# Fitting a minibinder to a GNAT acetyltransferase

An arginine on one strand of the target meets two helices of the binder at once. Its charged tip pairs with an aspartate, while its long side chain offers a surface for hydrophobic residues. The target is a GNAT family N-acetyltransferase from the Terrabacteria group, and its partner is a 77-residue minibinder.

Target sequence: MVTLRALSPDDAPALARVYSGASTRHTTGKPLTLDQAHDKIRTALARAAETPRAQWSWGILTDDELIGLIALRRRAPSMGTISYILREDSWDNGYATLAADQVVSIAFTTAGLNRLEAMHHPDNPASGRVLIKAGFTRVGTSDRHTDDGTTVPYQTYALQKP

Starting binder: SKEEEVKELLEELYEAANVDDDIFEQSFRGIMKNTDFSDPKKRKKAVEDVIKLVKDFAELSPKMEKIMKKLEKLVNQ

This is the structural model for those sequences.
Amino acid sequence: MVTLRALSPDDAPALARVYSGASTRHTTGKPLTLDQAHDKIRTALARAAETPRAQWSWGILTDDELIGLIALRRRAPSMGTISYILREDSWDNGYATLAADQVVSIAFTTAGLNRLEAMHHPDNPASGRVLIKAGFTRVGTSDRHTDDGTTVPYQTYALQKP
Amino acid sequence: SKEEEVKELLEELYEAANVDDDIFEQSFRGIMKNTDFSDPKKRKKAVEDVIKLVKDFAELSPKMEKIMKKLEKLVNQ
Repeated sequence: MVTLRALSPDDAPALARVYSGASTRHTTGKPLTLDQAHDKIRTALARAAETPRAQWSWGILTDDELIGLIALRRRAPSMGTISYILREDSWDNGYATLAADQVVSIAFTTAGLNRLEAMHHPDNPASGRVLIKAGFTRVGTSDRHTDDGTTVPYQTYALQKP
Repeated sequence: SKEEEVKELLEELYEAANVDDDIFEQSFRGIMKNTDFSDPKKRKKAVEDVIKLVKDFAELSPKMEKIMKKLEKLVNQ
């Protein structure tokens, strides 16, 4: 069972552990330092305080331990995007799907959105399976530049409010 | 120079967008690191790529629109 709760500055050490190892391969590309984890939390809190609210960021917890981050970002008045990351040793337990299902519910109720979008690196098909299980449909690709100068066709997904 | 002016405006646009997203940051850094800004065609492509990236991740503000107009003017002359 996973629970979601708002981030606090005290979560920075645990968040830095989430952004280490293989989890960073297709996100930051490098582990986060403690200071960078603090900065990420500070930015998320500032965006959560905007009017209209620009971002919801949650720690993903199992057994009261923070094992990941899932975020909902407003992109237009009624559309938003979802992204998540799990600590490597928490993969393959269904935790990402459980977290995504809760965020989809919040997005279509409390957040007042009617469409969600998401994307993942093509070499991370597990993220695609999570999105499909959460009700998303693959809708195409979006080319994104990488640090090494290549362009990667990120796989894009969408979900309309029923 | 045009090269320096474009790079400065691109950094201003990145900061003005204020996007908290790992893909956004990685993509912007990749464009800035790997573009030969001395080549006018590559410089123009980089501006177009950054503008598209920003539009995909952020709601536009008047400040961002002003920066985008300056960039477009510089690379289309």

That arginine is the target's R144, initially contacted by binder I23, L53, D56 and F57. Elsewhere, the binder's acidic D20, D21 and D22 face target K40 and R73. All structures and binding outcomes here are computed, not measured. Each candidate makes its replacements in the best design so far.

## F57L

The binder is changed by F57L, and predicted binding suffers. In helix 3, F57 rests against target R144. Leucine gives this up for a backbone hydrogen bond to target R75, while binder D56 loses its own. A flat ring probably suits the arginine better.

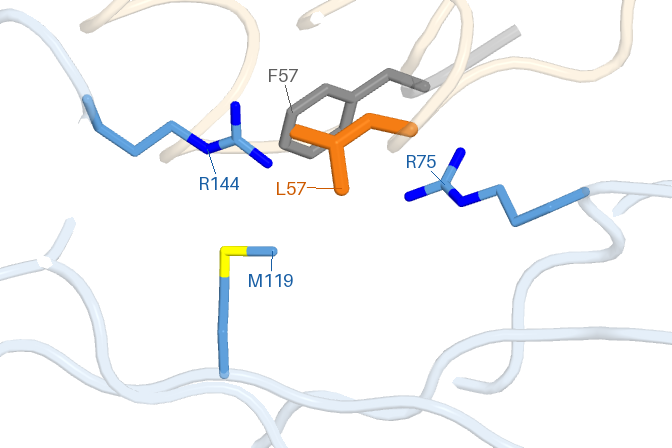
F57L near target R75, M119 and R144, with the old side chain gray, the new one orange and target residues blue. In every panel, a dashed line is a polar contact in that particular model; the text goes by what most predictions agree on, which may be fewer bonds.

## D22F+I31M

Against the starting design, D22F+I31M is predicted to be far worse. In helix 2, D22 hydrogen-bonds to target Y19 and pairs with target K40, while I31 lies against target H145. The candidate finds no reliable placement. Phenylalanine cannot supply aspartate's polar bonds, though either replacement could be responsible.

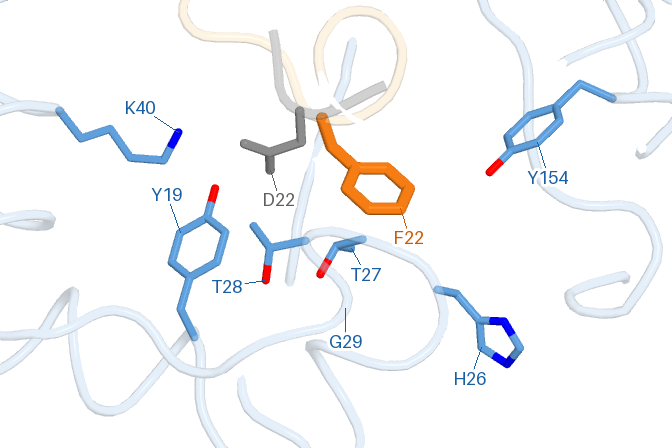
D22F among target Y19, T27, T28 and K40.

## D56W

Once D56W is made, the modelled interaction weakens. Tryptophan reaches target E117, A118 and M119, but surrenders the aspartate's salt bridge to R144 and backbone hydrogen bond to R75. The new packing apparently does not repay those losses.

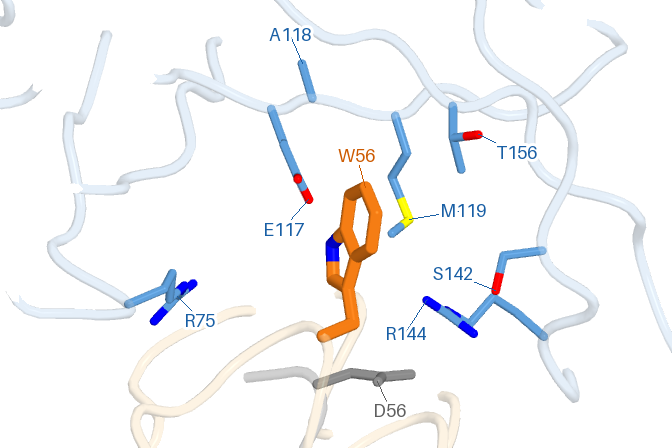
D56W with target R75, E117, A118, M119 and R144.

## V19M+E59Y

The binder takes on V19M+E59Y, and predicted binding improves. Both positions sit in loops. E59 contacts only target R75, whereas tyrosine spreads along R74, R75, A76 and P77. Binder M19 brushes target T43, R47 and R73, where valine has no lasting contact. The ring's broader packing is a plausible cause, but neither replacement is tested alone. Both carry forward.

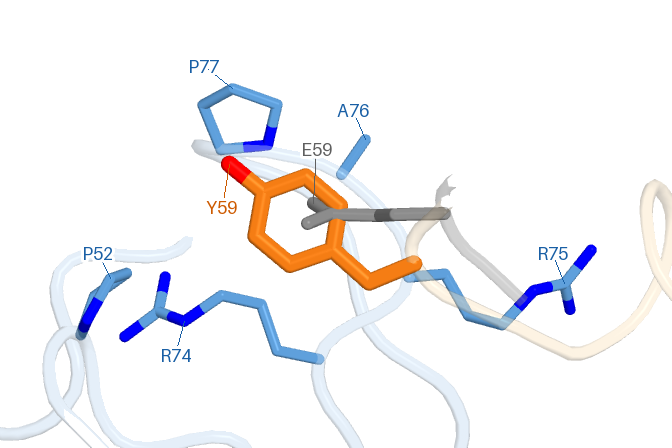
E59Y beside target R74, R75, A76 and P77.

## I23A+G30W

Compared with the best design so far, I23A+G30W is predicted to be far worse. Binder I23 nestles against target M119, R144 and Y154, while G30 only skims target T146 and D147. No dependable binding arrangement emerges. Alanine may leave a gap, and tryptophan may lack room.

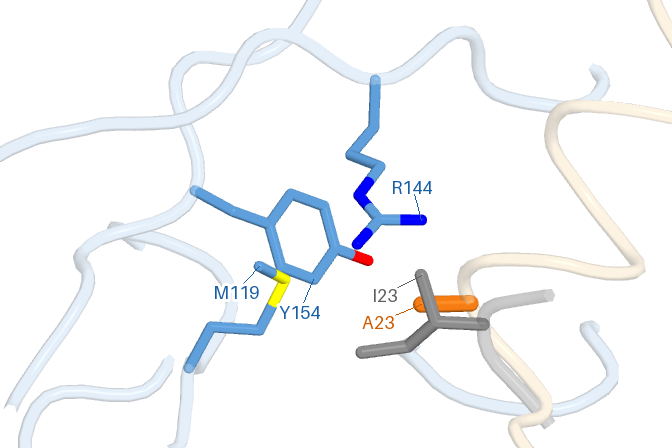
I23A facing target M119, R144 and Y154.

## N34R+L53M

With N34R+L53M in place, the modelled interaction is severely undermined. Binder N34 hydrogen-bonds to the backbone of target D147 and touches G149, while binder L53 now only grazes target R144. Arginine may be too long for asparagine's niche, but the candidate's placement is too uncertain to tell.

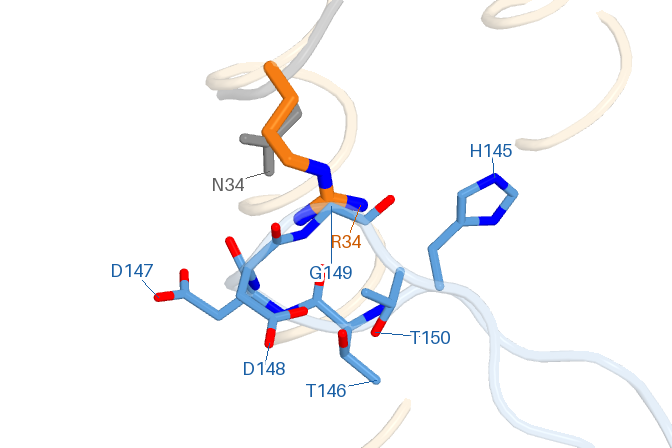
N34R laid onto the earlier design's pose, near target D147, D148 and G149.

## I23E+I31W

The binder is changed by I23E+I31W, and a large predicted loss follows. E23 trades hydrophobic packing for a salt bridge to target R144 and a hydrogen bond to Y154. Binder position 31 moves from target H145 to D147. The binder shifts, and its S27 loses a hydrogen bond to target H145. The new polar bonds seem to come at the expense of overall fit.

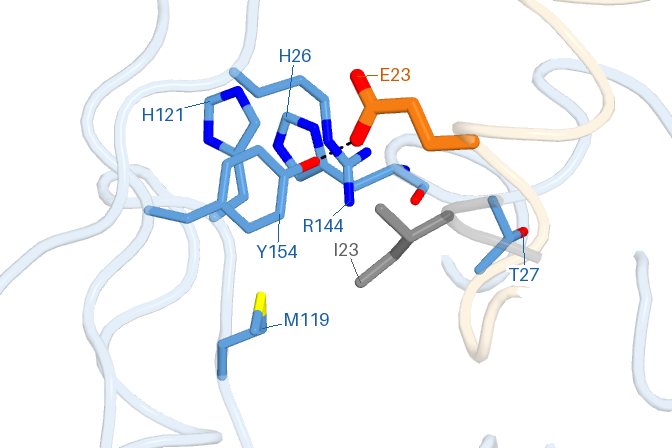
I23E with target M119, R144 and Y154.

## D20E+F57Y

D20E+F57Y is predicted to fall behind the best design so far. Binder E20 keeps the aspartate's partners and adds a salt bridge to target K40. Binder Y57 hydrogen-bonds to target R144 but leaves M119, which F57 touches in the best design so far. Binder D56 and Y59 also lose some packing, and together these losses may outweigh the added bonds.

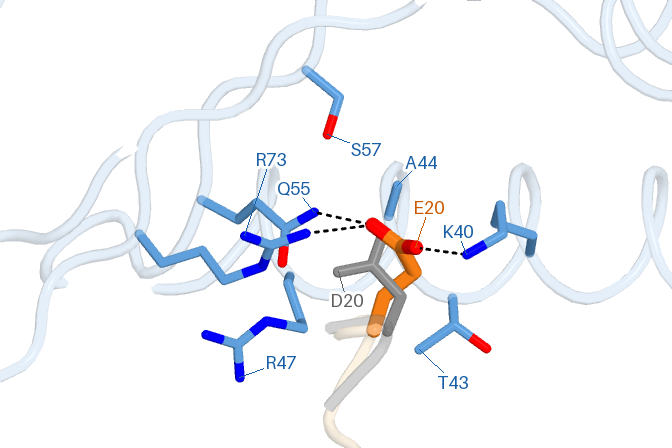
D20E among target K40, T43, Q55 and R73.

## S27E+D56G

Once S27E+D56G is made, the computed interaction is much weaker. Binder position 27 swaps its hydrogen bond to the target's H145 backbone for a salt bridge to R144. Glycine, meanwhile, drops binder D56's contacts with target R75 and R144 and may loosen helix 3. Glutamate's own effect cannot be separated out.

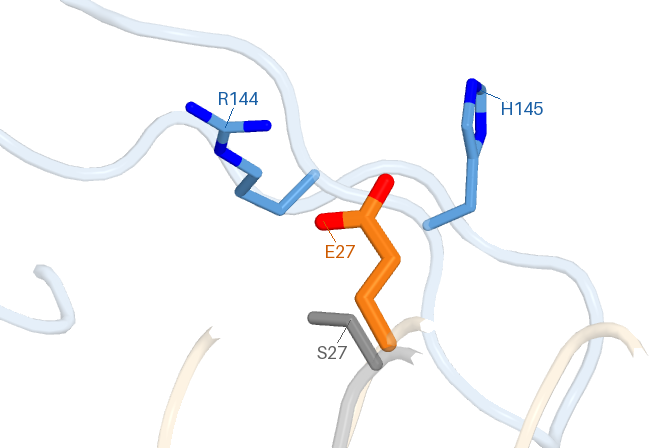
S27E beside target R144 and H145.

## A58I

The binder receives A58I, and predicted binding drops sharply. Either side chain at this loop position only brushes target R75. However, binder D56 loses its backbone bond to target R75 and its packing against R144, suggesting that the replacement disturbs its neighbours.

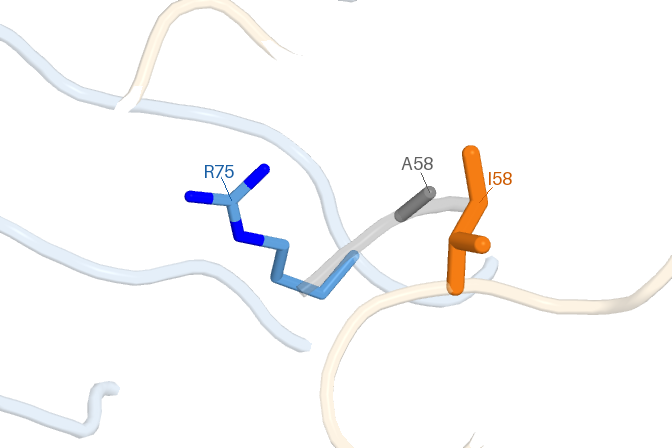
A58I near target R75.

## D22V+F57E

Next to the best design so far, D22V+F57E is predicted to be far worse. Valine touches target T27 and T28 but lacks the aspartate's bonds to Y19 and K40. Binder E57 gains a salt bridge to target R144 while losing M119. Each position may have lost the chemistry that suits it, one polar and the other hydrophobic.

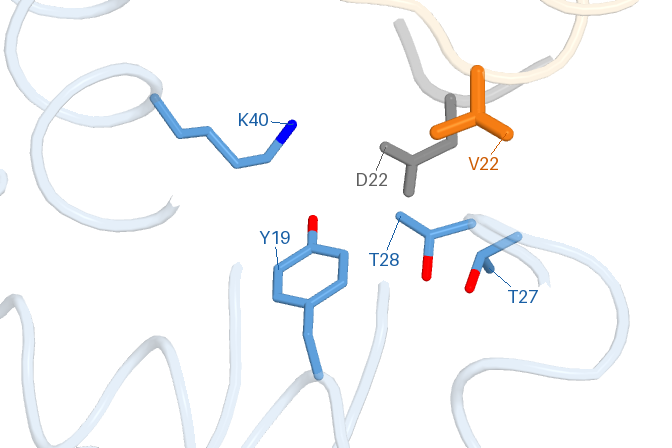
D22V with target Y19, T27, T28 and K40.

## I23V+D49Y

After I23V+D49Y, the modelled interaction is greatly weakened. The shorter V23 keeps target R144 and Y154 but no longer reaches M119. Binder Y49 still touches target H145, now hydrogen-bonding to its backbone, and binder D22 loses target Y19. Reduced packing at position 23 is one possible cause.

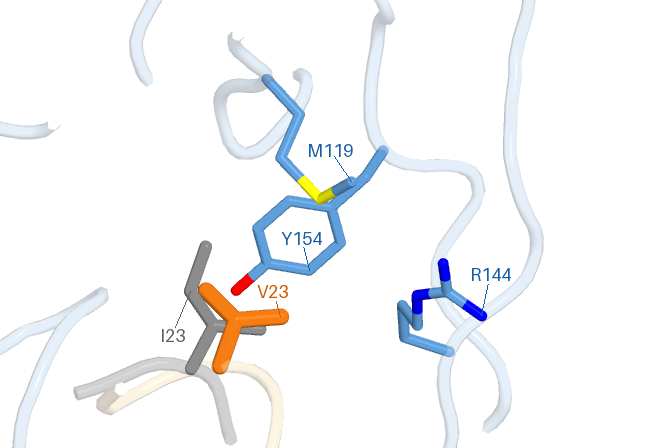
I23V facing target M119, R144 and Y154.

## I23V+F57W

The binder is changed by I23V+F57W, and predicted binding falls steeply. V23 retains only target Y154. Binder W57 keeps phenylalanine's partners and adds target R75 and T81, but binder D56 loses its salt bridge and packing with target R144. The larger ring may crowd its neighbour.

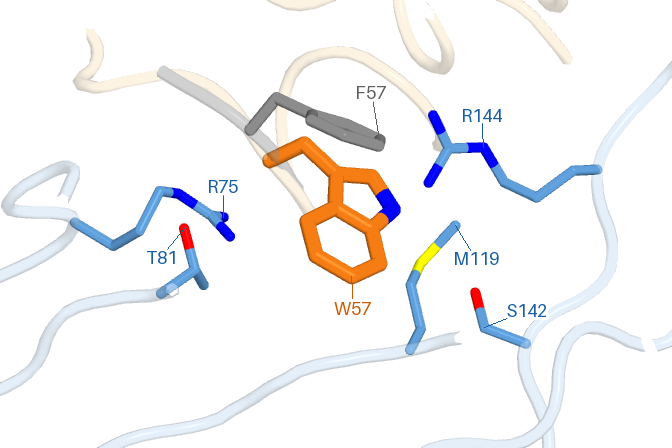
F57W among target R75, T81, M119 and R144.

## A17E+A58G

A17E+A58G is predicted to be worse than the best design so far. At the end of helix 1, E17 turns a glancing contact with target R47 into a backbone hydrogen bond. Binder G58 still only skims target R75, yet binder D56 loses the same contacts as with A58I. Alanine may help hold this loop in shape.

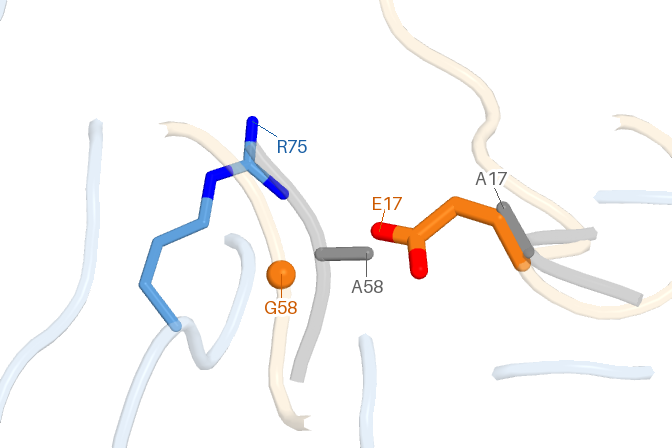
A17E+A58G, with target R75 shown.

## E11Y+E25K

Once E11Y+E25K is made, the modelled interaction strengthens. Neither new side chain holds a lasting target contact; beforehand, E11 has none and E25 only grazes target K40. Binder M19 settles against target R73, while binder K33 loses its salt bridge to target D147. These contacts do not explain the gain. Both replacements carry forward.

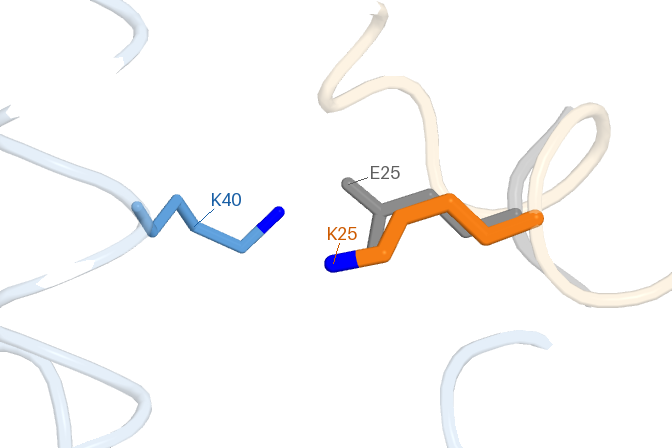
E25K near target K40.

## D21E+Q26K

The binder takes on D21E+Q26K, and predicted binding is badly impaired. E21 keeps its salt bridge to target R73 and adds one to R75. Binder position 26 leaves target T146 for the backbone of target T27. Binder D22 also loses its hold on target Y19, which may matter more than the new charge pair.

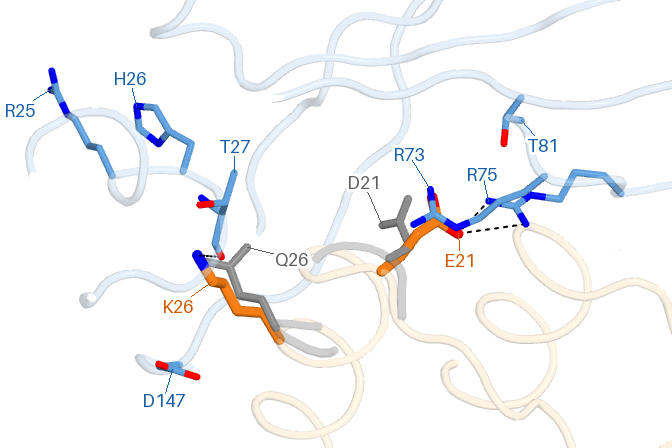
D21E+Q26K with target T27, R73, R75 and D147.

## S27D

Set against the best design so far, S27D is predicted to be better. Aspartate preserves serine's hydrogen bond to the target's H145 backbone, bonds to its side chain too, and forms a salt bridge with R144, packing against both residues. Binder D20 also rearranges its bonds. A short acid seems able to reach the arginine without releasing the histidine, unlike glutamate in S27E+D56G. S27D carries forward.

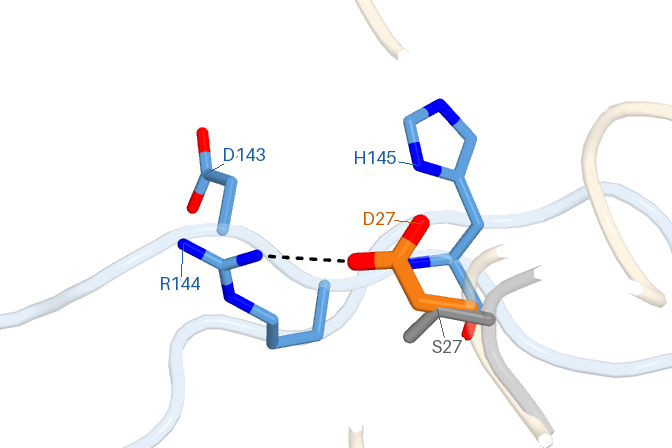
S27D beside target D143, R144 and H145.

## K33Y+N34I

With K33Y+N34I made, the predicted interaction stays about the same. Binder position 33 exchanges a faint contact with target D147 for packing against D148. Binder I34 keeps target G149 but loses asparagine's bond to the D147 backbone, and binder D49 loses its hydrogen bond to target H145. Gains and losses may cancel, and the pair is not kept.

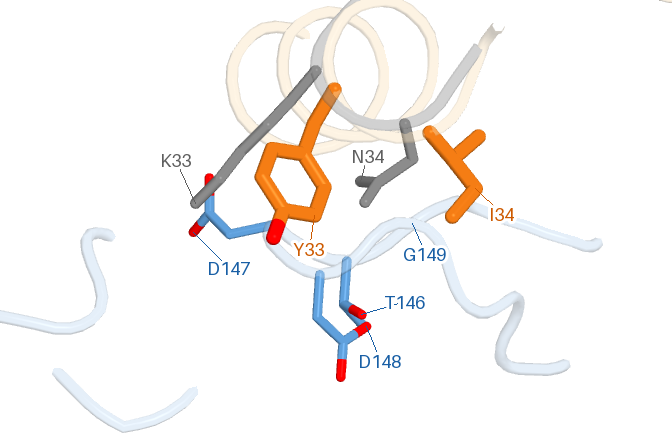
K33Y+N34I along target D147, D148 and G149.

## The final design: E11Y+V19M+E25K+S27D+E59Y

The best design overall is the S27D candidate. It is predicted to bind far better than the start, with a confidently modelled interface.

Final binder: SKEEEVKELLYELYEAANMDDDIFKQDFRGIMKNTDFSDPKKRKKAVEDVIKLVKDFAYLSPKMEKIMKKLEKLVNQ

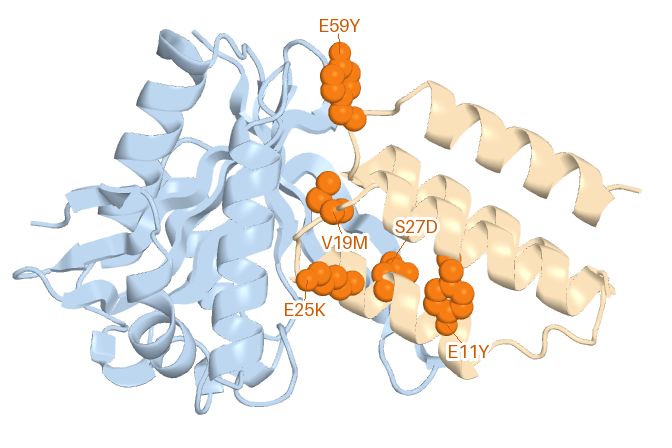
The final complex, with the target pale blue, the binder pale orange and side chains that differ from the start as orange spheres.

## What this target wants

The predictions favor short acids facing the target's basic residues. Binder D27 and D56 both pair with target R144, and binder D27 and D49 hydrogen-bond to target H145. The binder's D20, D21 and D22 engage the patch formed by target K40 and R73, with D22 also bonding to target Y19. Of the retained replacements, only S27D shows its benefit in isolation.

They also favor closely fitted hydrophobic side chains: isoleucine at binder position 23 against target M119, R144 and Y154, and phenylalanine at binder position 57 against target M119 and R144. Tyrosine at binder position 59, introduced alongside M19, covers the target from R74 to P77.

The predictions argue against shrinking or charging binder I23, making D22 hydrophobic, or replacing D56, F57 or A58, although much of that evidence comes from paired replacements. An extra salt bridge is no guarantee of progress, since several candidates gain one, lose established contacts and are predicted to bind worse.